# Designing a nanobody against V-type ATP synthase subunit E

The target is V-type ATP synthase subunit E from *Clostridium perfringens*.

Target sequence: MSNLNNLTSKILNDAEEKKKYILADAEAQKDKIISKKTNRAEADKEEIITKANIEAEVKKARIISNAKLSVRNDMLRAKQDVISKVFNEAIEKLQNLSNGDYKYYVISTLDSLELEGTEVIIINEKDKDIFSNEFLEALNKELESKGKKGSITLNMEGKFNGGFILDRNGIQINNTFEALINSLRGELEFEVNKVLFD

Starting nanobody, numbered sequentially rather than by an antibody scheme: QVQLVESGGGMVQPGGSLRLSCAASGFTFSSYAMSWVRRAPGKGPEWVSTISGGGFLKNYADSVKGRFTISRDNAKNTLYLQMNSLKPEDTALYYCAAHKPFGRADHWGQGTQVTVSS

This is the structural model for those sequences.
Amino acid sequence: MSNLNNLTSKILNDAEEKKKYILADAEAQKDKIISKKTNRAEADKEEIITKANIEAEVKKARIISNAKLSVRNDMLRAKQDVISKVFNEAIEKLQNLSNGDYKYYVISTLDSLELEGTEVIIINEKDKDIFSNEFLEALNKELESKGKKGSITLNMEGKFNGGFILDRNGIQINNTFEALINSLRGELEFEVNKVLFD
Amino acid sequence: QVQLVESGGGMVQPGGSLRLSCAASGFTFSSYAMSWVRRAPGKGPEWVSTISGGGFLKNYADSVKGRFTISRDNAKNTLYLQMNSLKPEDTALYYCAAHKPFGRADHWGQGTQVTVSS
């Protein structure tokens, strides 16, 4: 009776110790699997964050570069608009010259030209009081005093606002205010830029 | 050598008259348009009047129109400015200038002083 009880107790204890070993080994394998998967997830997370930071820096640099280019182009456009307004204001000031200053321009320009005496002066009708019959007579007498023909005539069909065109046998010499300012623009634009922006 | 010598300036009371002369030498006077330009104290040059080489074309600044008369005598190589009804604002150093028909070269005199004051 006591020897059978000792044998039964030994079998049950061995079975319980084997059960404990199997459960401990299964827990260790579980912990090893979880640790391996956790370490891989941390590595993948770090890789994703590193890639996102690099992409953010590249995008930031691109946005800043595009913004700098846009500001530069806007500033260049604004400078050109101001320069164009300055030259347009110069044309307008010439169009609003006093009659005395306008006549001075006309006489000085005609004296600088080598007139043949047969040309047609083309003007806008608004300037007919400057280019009066008395003015044309005086101009033609001046040319005759130089040994030239005194046959300058007037055409009031000009469609420009200020100055005149000289027609010499189909060849036109443009002395309009717009042409004067435009011909000077290449020489003066650098100096005007310096005065306005430097 | 080109010379332009102004004369005839002086002191005059408001409403008075002066006649300026400009004697020219060293170039073909009748080939040049001539101008009077004045410079008041502390101010820049102001165009007054222009006359063509033959003397037929004349023009004036609005401020002097009807009071001043430009003329020339090509036989004497002399430019004139008759100034009537003078005002204190006419006080200035008056220069004559020659303008070439085909160039930008201008010849200037030394100026003659006109002073209009009570």

All structures and binding effects described here are computed predictions, and none has been measured.

## 1. What does Ser31Lys/Phe56Gly do to the nanobody?

This mutant is predicted to impair binding relative to the starting design. It adds a positive charge in CDR1 and removes an aromatic ring from CDR2. Neither design can be placed reliably on the target, so contacts cannot explain the difference. The starting design remains the template, the best design so far, on which the next mutant is built.

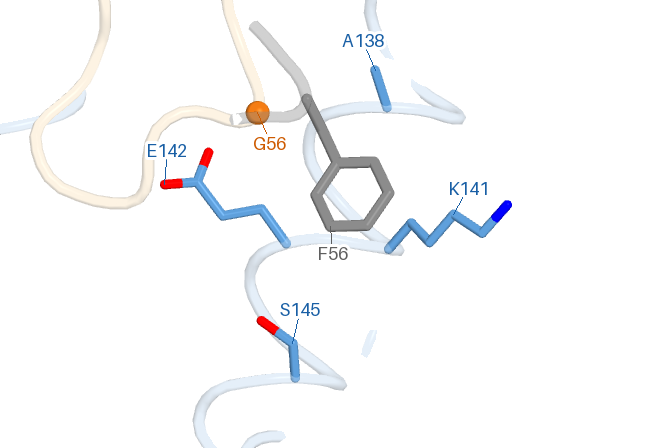
Phe56Gly beside target Ala138, Lys141, Glu142 and Ser145, with the old side chain in gray, the new residue in orange and the target's residues in blue. In every panel, a dashed line is a polar contact in that particular model; the text follows the consensus of the predictions, so the two can differ.

## 2. How does Ala33His/Phe102Tyr fare?

The modelled interaction gets stronger, and the nanobody now adopts a defined pose. In CDR1, His33 lies against target Asp111 and hydrogen bonds to it, which an alanine side chain cannot do. In CDR3, Tyr102 rests on target Ser112. Both mutations add polar groups that plausibly suit this polar stretch of helix, though their contributions cannot be separated. Both enter the template.

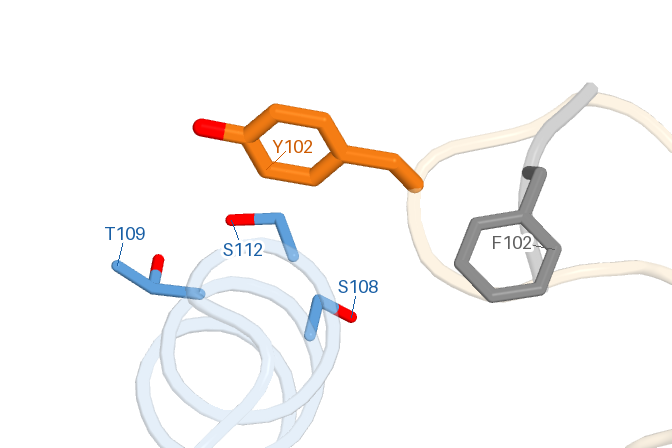
Phe102Tyr near target Ser108, Thr109 and Ser112, with the old binder overlaid on the new pose.

## 3. What follows from Gly53Lys/Phe56Arg?

Predicted binding is severely impaired. In the template's CDR2, Gly53 and Phe56 both make backbone hydrogen bonds to target Glu142, and Phe56 lies across target Ala138, Lys141 and Glu142. The mutant has no dependable pose. Positive charges might seem a good match for a glutamate, but these long side chains may crowd a loop that already holds it closely. The template is unchanged.

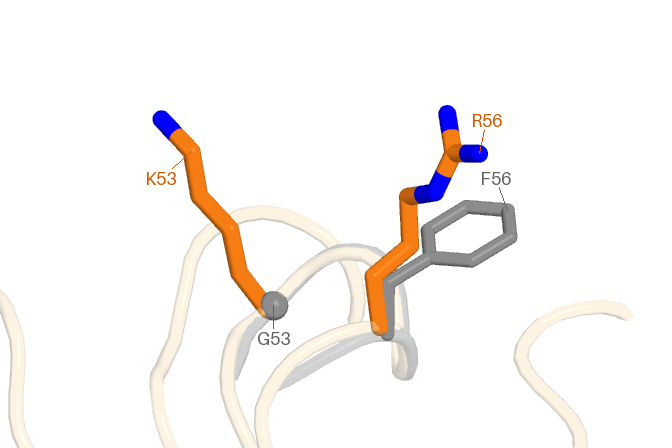
Gly53Lys/Phe56Arg with the old binder overlaid on the new pose and no target residue near enough to draw.

## 4. What is the effect of Ser52Lys/Phe56Asn/Tyr102Asn?

The modelled interaction gets much weaker, and the mutations are dropped. In the template, Ser52 of CDR2 hydrogen bonds to target Glu142, while Phe56 and Tyr102 cover separate target helices. Lysine probably fits poorly where the small hydroxyl sits, and asparagine offers less packing surface than either ring. The mutant cannot be positioned with confidence, and any of the three changes could be responsible.

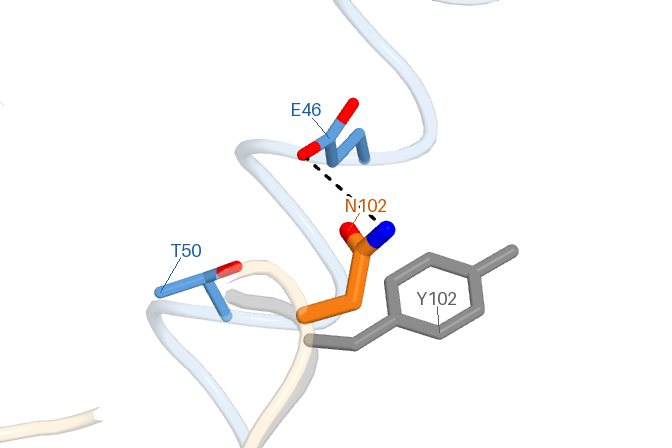
Tyr102Asn with target Glu46 and Thr50, the old binder superimposed on the new pose.

## 5. How does Ser31Lys/Lys100Arg/Gly103Ser compare with the template?

Predicted binding is essentially unchanged. Position 31 in CDR1 and positions 100 and 103 in CDR3 make no lasting contact with the target before or after, which may explain the tolerance.

Elsewhere, the nanobody's Tyr102 gains contact with target Asp111, while its His33 stops packing there. Its Leu57 also leaves target Ile107, and its Asp62 loses a hydrogen bond to target Ser98. The template is kept.

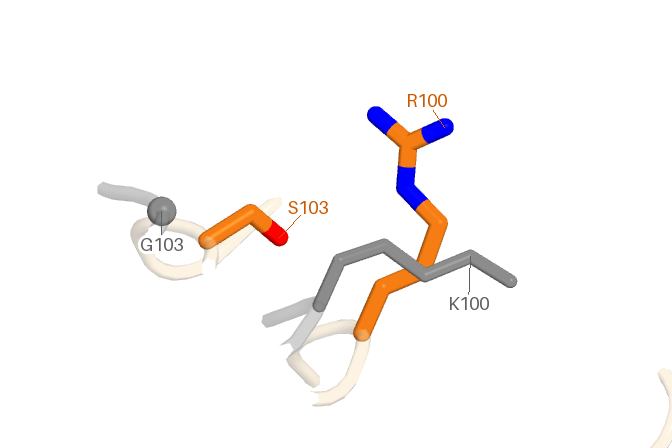
Lys100Arg/Gly103Ser, with no target residue close enough to show.

## 6. What happens with His33Ile/Tyr102Phe?

The modelled interaction stays about as strong. The nanobody trades the hydrogen bond from His33 to target Asp111 for Ile33 packing against target Ser108 and Asp111. Its ring at 102, now without a hydroxyl, moves from target Ser112 to Tyr105, Ser108 and Thr109.

Other packing appears, including nanobody Thr50 against target Tyr104, but CDR2 loses part of its hold on target Glu142. The gains and losses seem to cancel, and neither mutation is retained.

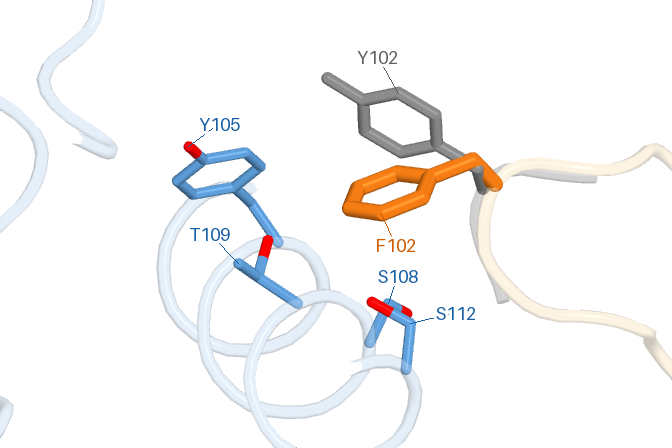
Tyr102Phe among target Tyr105, Ser108, Thr109 and Ser112, with the old binder overlaid on the new pose.

## 7. What does Phe56Gly/Pro101Tyr change?

This pair is predicted to impair binding greatly. The template's Phe56 covers the target helix around Lys141, and its Pro101 in CDR3 sits against target Asp111. The mutant has no well-defined placement. Glycine removes the packing surface at 56, and both mutations could make their loops more flexible, but this mutant cannot show which matters more. The template stands.

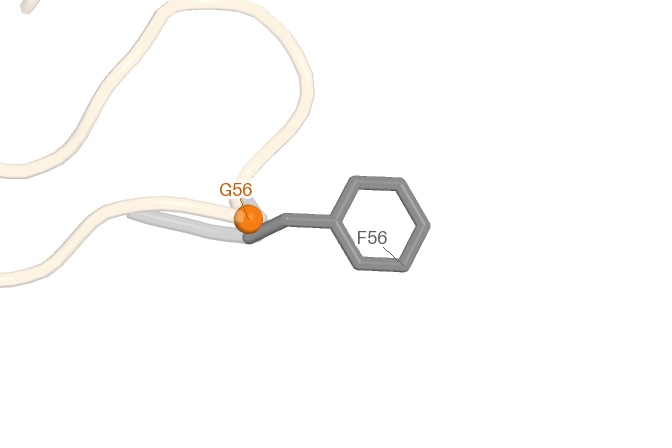
Phe56Gly with the old binder superimposed on the new pose and no target residue within drawing range.

## 8. How does the nanobody respond to Gly53Ser/Phe56Gly?

The modelled interaction becomes far weaker, so the template stays. With no reliable pose, the backbone hydrogen bonds from nanobody positions 53 and 56 to target Glu142 can no longer be traced. Every mutant carrying Phe56Gly so far has lost ground, which points toward the missing ring, although that mutation has always had a partner.

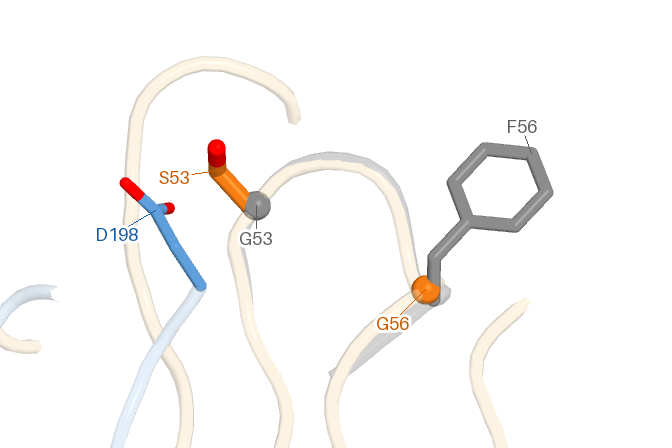
Gly53Ser/Phe56Gly with target Asp198, the old binder overlaid on the new pose.

## 9. What comes of Phe56Tyr/Lys100Arg/Pro101Tyr?

This mutant is predicted to improve binding greatly and becomes the template. The nanobody's Tyr56 keeps phenylalanine's contacts with target Ala138, Lys141 and Glu142, including the backbone hydrogen bond. Its Arg100, like the lysine before it, has no persistent contact, and its Tyr101 only grazes target Asp111, where proline sits more snugly.

These contacts do little to explain the gain. A clearer change is at neighboring Tyr102, which leaves target Ser112 and gains Tyr104, Ile107 and Asp111. Replacing proline may let CDR3 seat this ring better, but no mutation is isolated here. The gain comes even though nanobody Leu57 loses target Ile107 and nanobody Lys58 loses its backbone hydrogen bond to target Lys103.

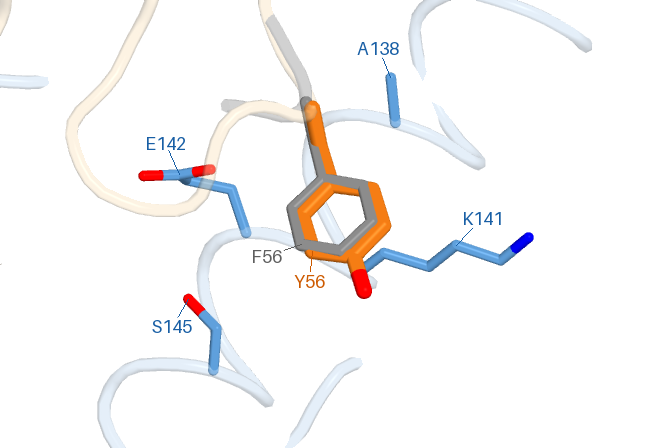
Phe56Tyr beside target Ala138, Lys141, Glu142 and Ser145.

## 10. What does His33Ile/Tyr102Phe do on this template?

Here the modelled interaction gets much weaker, and the pair is discarded. The nanobody's Ile33 touches target Asp111 but cannot replace histidine's hydrogen bond. Its Tyr102 spans target Tyr104, Ile107, Ser108 and Asp111, whereas Phe102 keeps only Ser108. Its Gly103 also loses a backbone hydrogen bond to target Tyr104, and new packing by nanobody Trp47, Thr50 and Leu57 does not compensate.

The same pair is neutral in mutant 6. Its cost therefore depends on the surrounding sequence, perhaps because CDR3 now has a closer fit to lose.

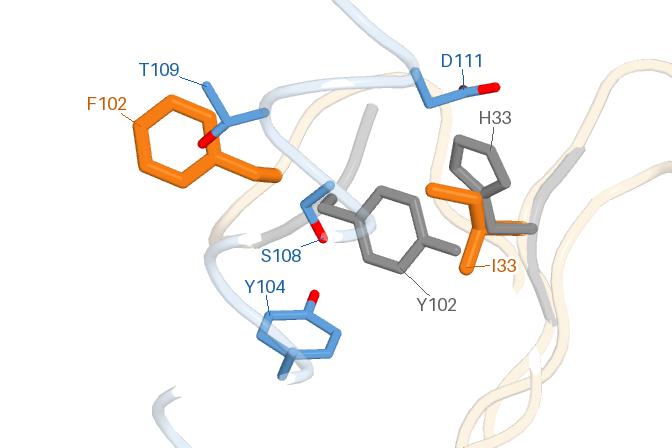
His33Ile/Tyr102Phe near target Tyr104, Ser108, Thr109 and Asp111, with the old binder overlaid on the new pose.

## 11. How does Ser52Arg/Tyr56Trp fare?

Binding is predicted to suffer heavily. The template's Ser52 and Tyr56 both press against target Glu142 and hydrogen bond to it, while the mutant has no trustworthy pose. Both replacements are larger, so crowding is a reasonable explanation. As in mutants 3 and 4, adding positive charge near this glutamate does not secure the interface. Neither mutation is kept.

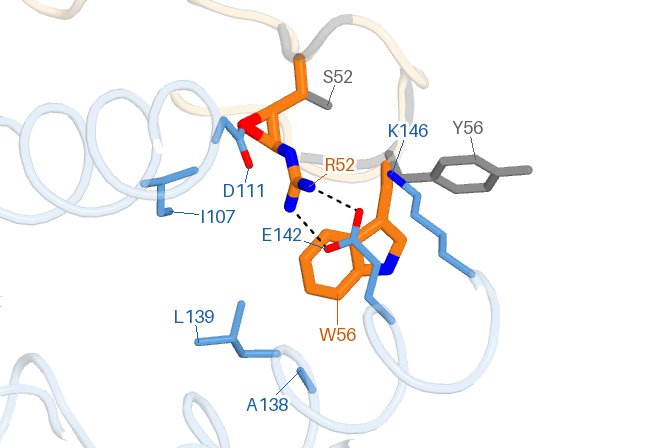
Ser52Arg/Tyr56Trp with target residues including Asp111, Leu139 and Glu142, the old binder superimposed on the new pose.

## 12. What is the effect of Gly53Ser/Arg100Lys?

The modelled interaction gets stronger, and both mutations pass into the template. The nanobody's Ser53 preserves glycine's backbone hydrogen bond to target Glu142 and also bonds to it through its hydroxyl. Position 100 returns to lysine and still makes no stable contact.

The new hydrogen bond is the likelier cause, though the mutations are not tested separately. The result also suggests that serine is not the main problem in mutant 8.

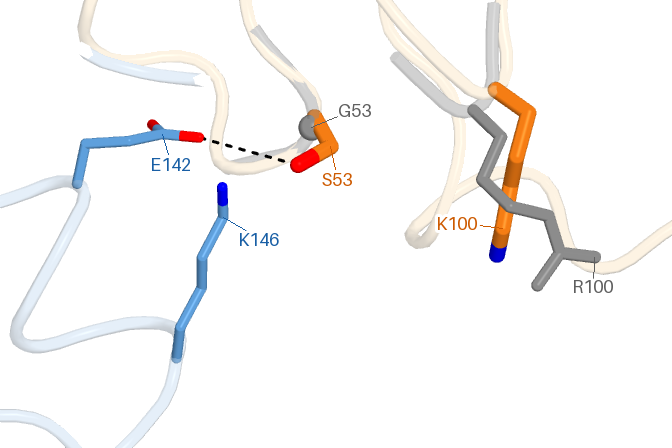
Gly53Ser/Arg100Lys, shown with target Glu142 and Lys146.

## 13. What happens with Ser52Asn/Ser53Asn/Tyr56His?

These mutations are predicted to impair binding sharply. The nanobody's Asn52 still hydrogen bonds to target Glu142, and its His56 keeps tyrosine's contacts while adding a hydrogen bond there. However, its Asn53 loses serine's bonds and only brushes target Glu142 and Lys146.

The pose also shifts. Nanobody Gly55 and Leu57 lose contacts with target Glu142, and nanobody Asp62 loses its bond to target Gly100. Framework residues Val37 and Pro45 now meet target Glu57. Polar groups alone seem insufficient when the loop's fit changes, and the template is retained.

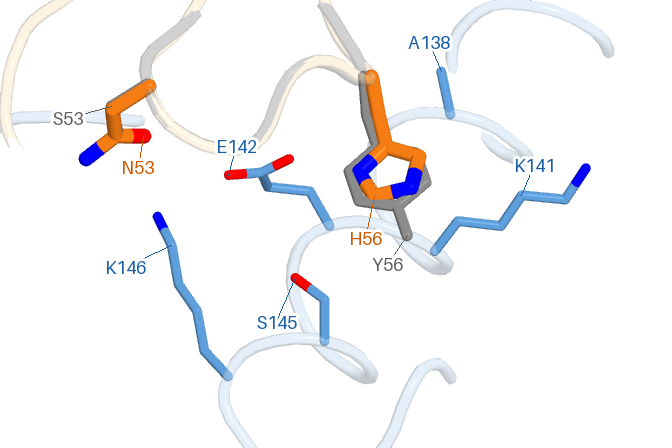
Ser53Asn/Tyr56His near target Ala138, Lys141, Glu142, Ser145 and Lys146, with the old binder overlaid on the new pose.

## 14. What follows from Tyr56Leu/Asn59Met?

The modelled interaction is far weaker, and the mutant is set aside. In the template's CDR2, Asn59 hydrogen bonds to the backbone of target Gly100 and leans on target Lys103, while Tyr56 covers target Ala138, Lys141 and Glu142. Methionine lacks asparagine's amide, and leucine lacks tyrosine's flat face. Either loss could explain why no clear pose emerges.

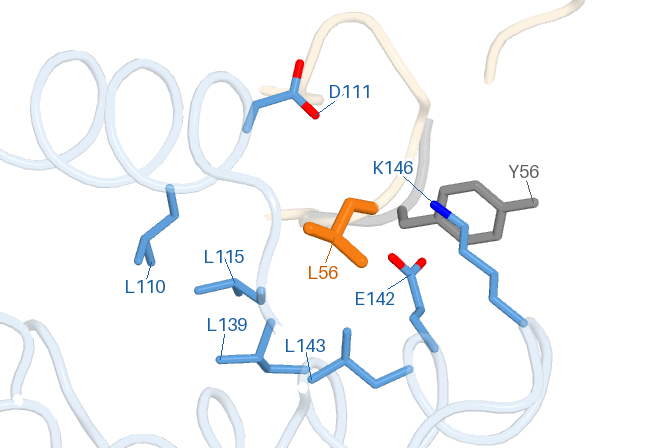
Tyr56Leu with target residues including Leu110, Leu115, Leu139 and Glu142, the old binder superimposed on the new pose.

## What does this target want from a binder?

The best design is mutant 12, which carries Ala33His/Gly53Ser/Phe56Tyr/Pro101Tyr/Phe102Tyr relative to the start. It is predicted to bind far better than the starting nanobody, with a confidently modelled interface.

Final sequence: QVQLVESGGGMVQPGGSLRLSCAASGFTFSSYHMSWVRRAPGKGPEWVSTISSGGYLKNYADSVKGRFTISRDNAKNTLYLQMNSLKPEDTALYYCAAHKYYGRADHWGQGTQVTVSS

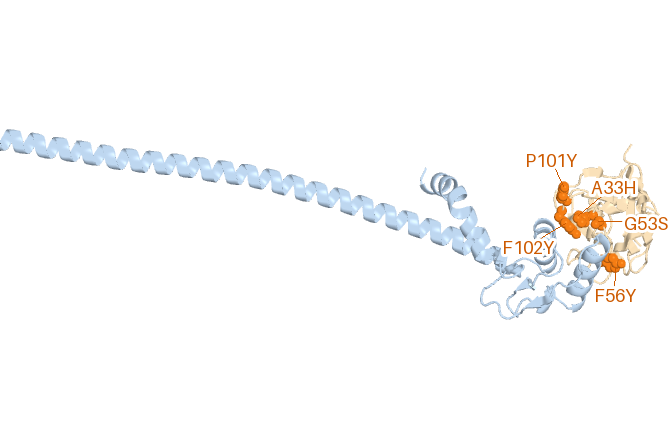
The final complex, with the target in pale blue, the nanobody in pale orange and side chains that differ from the start as orange spheres.

The predictions favor a CDR2 that wraps around target Glu142. Small hydroxyl side chains at nanobody positions 52 and 53 hydrogen bond to it, alongside backbone bonds from residues 53 to 56. Position 56 suits tyrosine or phenylalanine lying over target Ala138 and Lys141, while the nanobody's hydrophobic Leu57 meets target Phe135, Ala138 and Leu139. Nearby, its polar Asn59 and Asp62 bond to the backbone of target Gly100, and its Lys58 makes a backbone hydrogen bond to target Lys103.

In CDR3, the predictions favor Tyr102 seated against target Tyr104, Ile107, Ser108 and Asp111, with nanobody Gly103 making a backbone hydrogen bond to target Tyr104. With this loop in place, they disfavor making nanobody positions 33 and 102 nonpolar together.

They also disfavor long, positive side chains or asparagine at 52 and 53, methionine at 59, and glycine, arginine, asparagine, histidine, leucine or tryptophan at 56. Each of these appears only alongside other mutations, so the warnings are firmest for the combinations tried.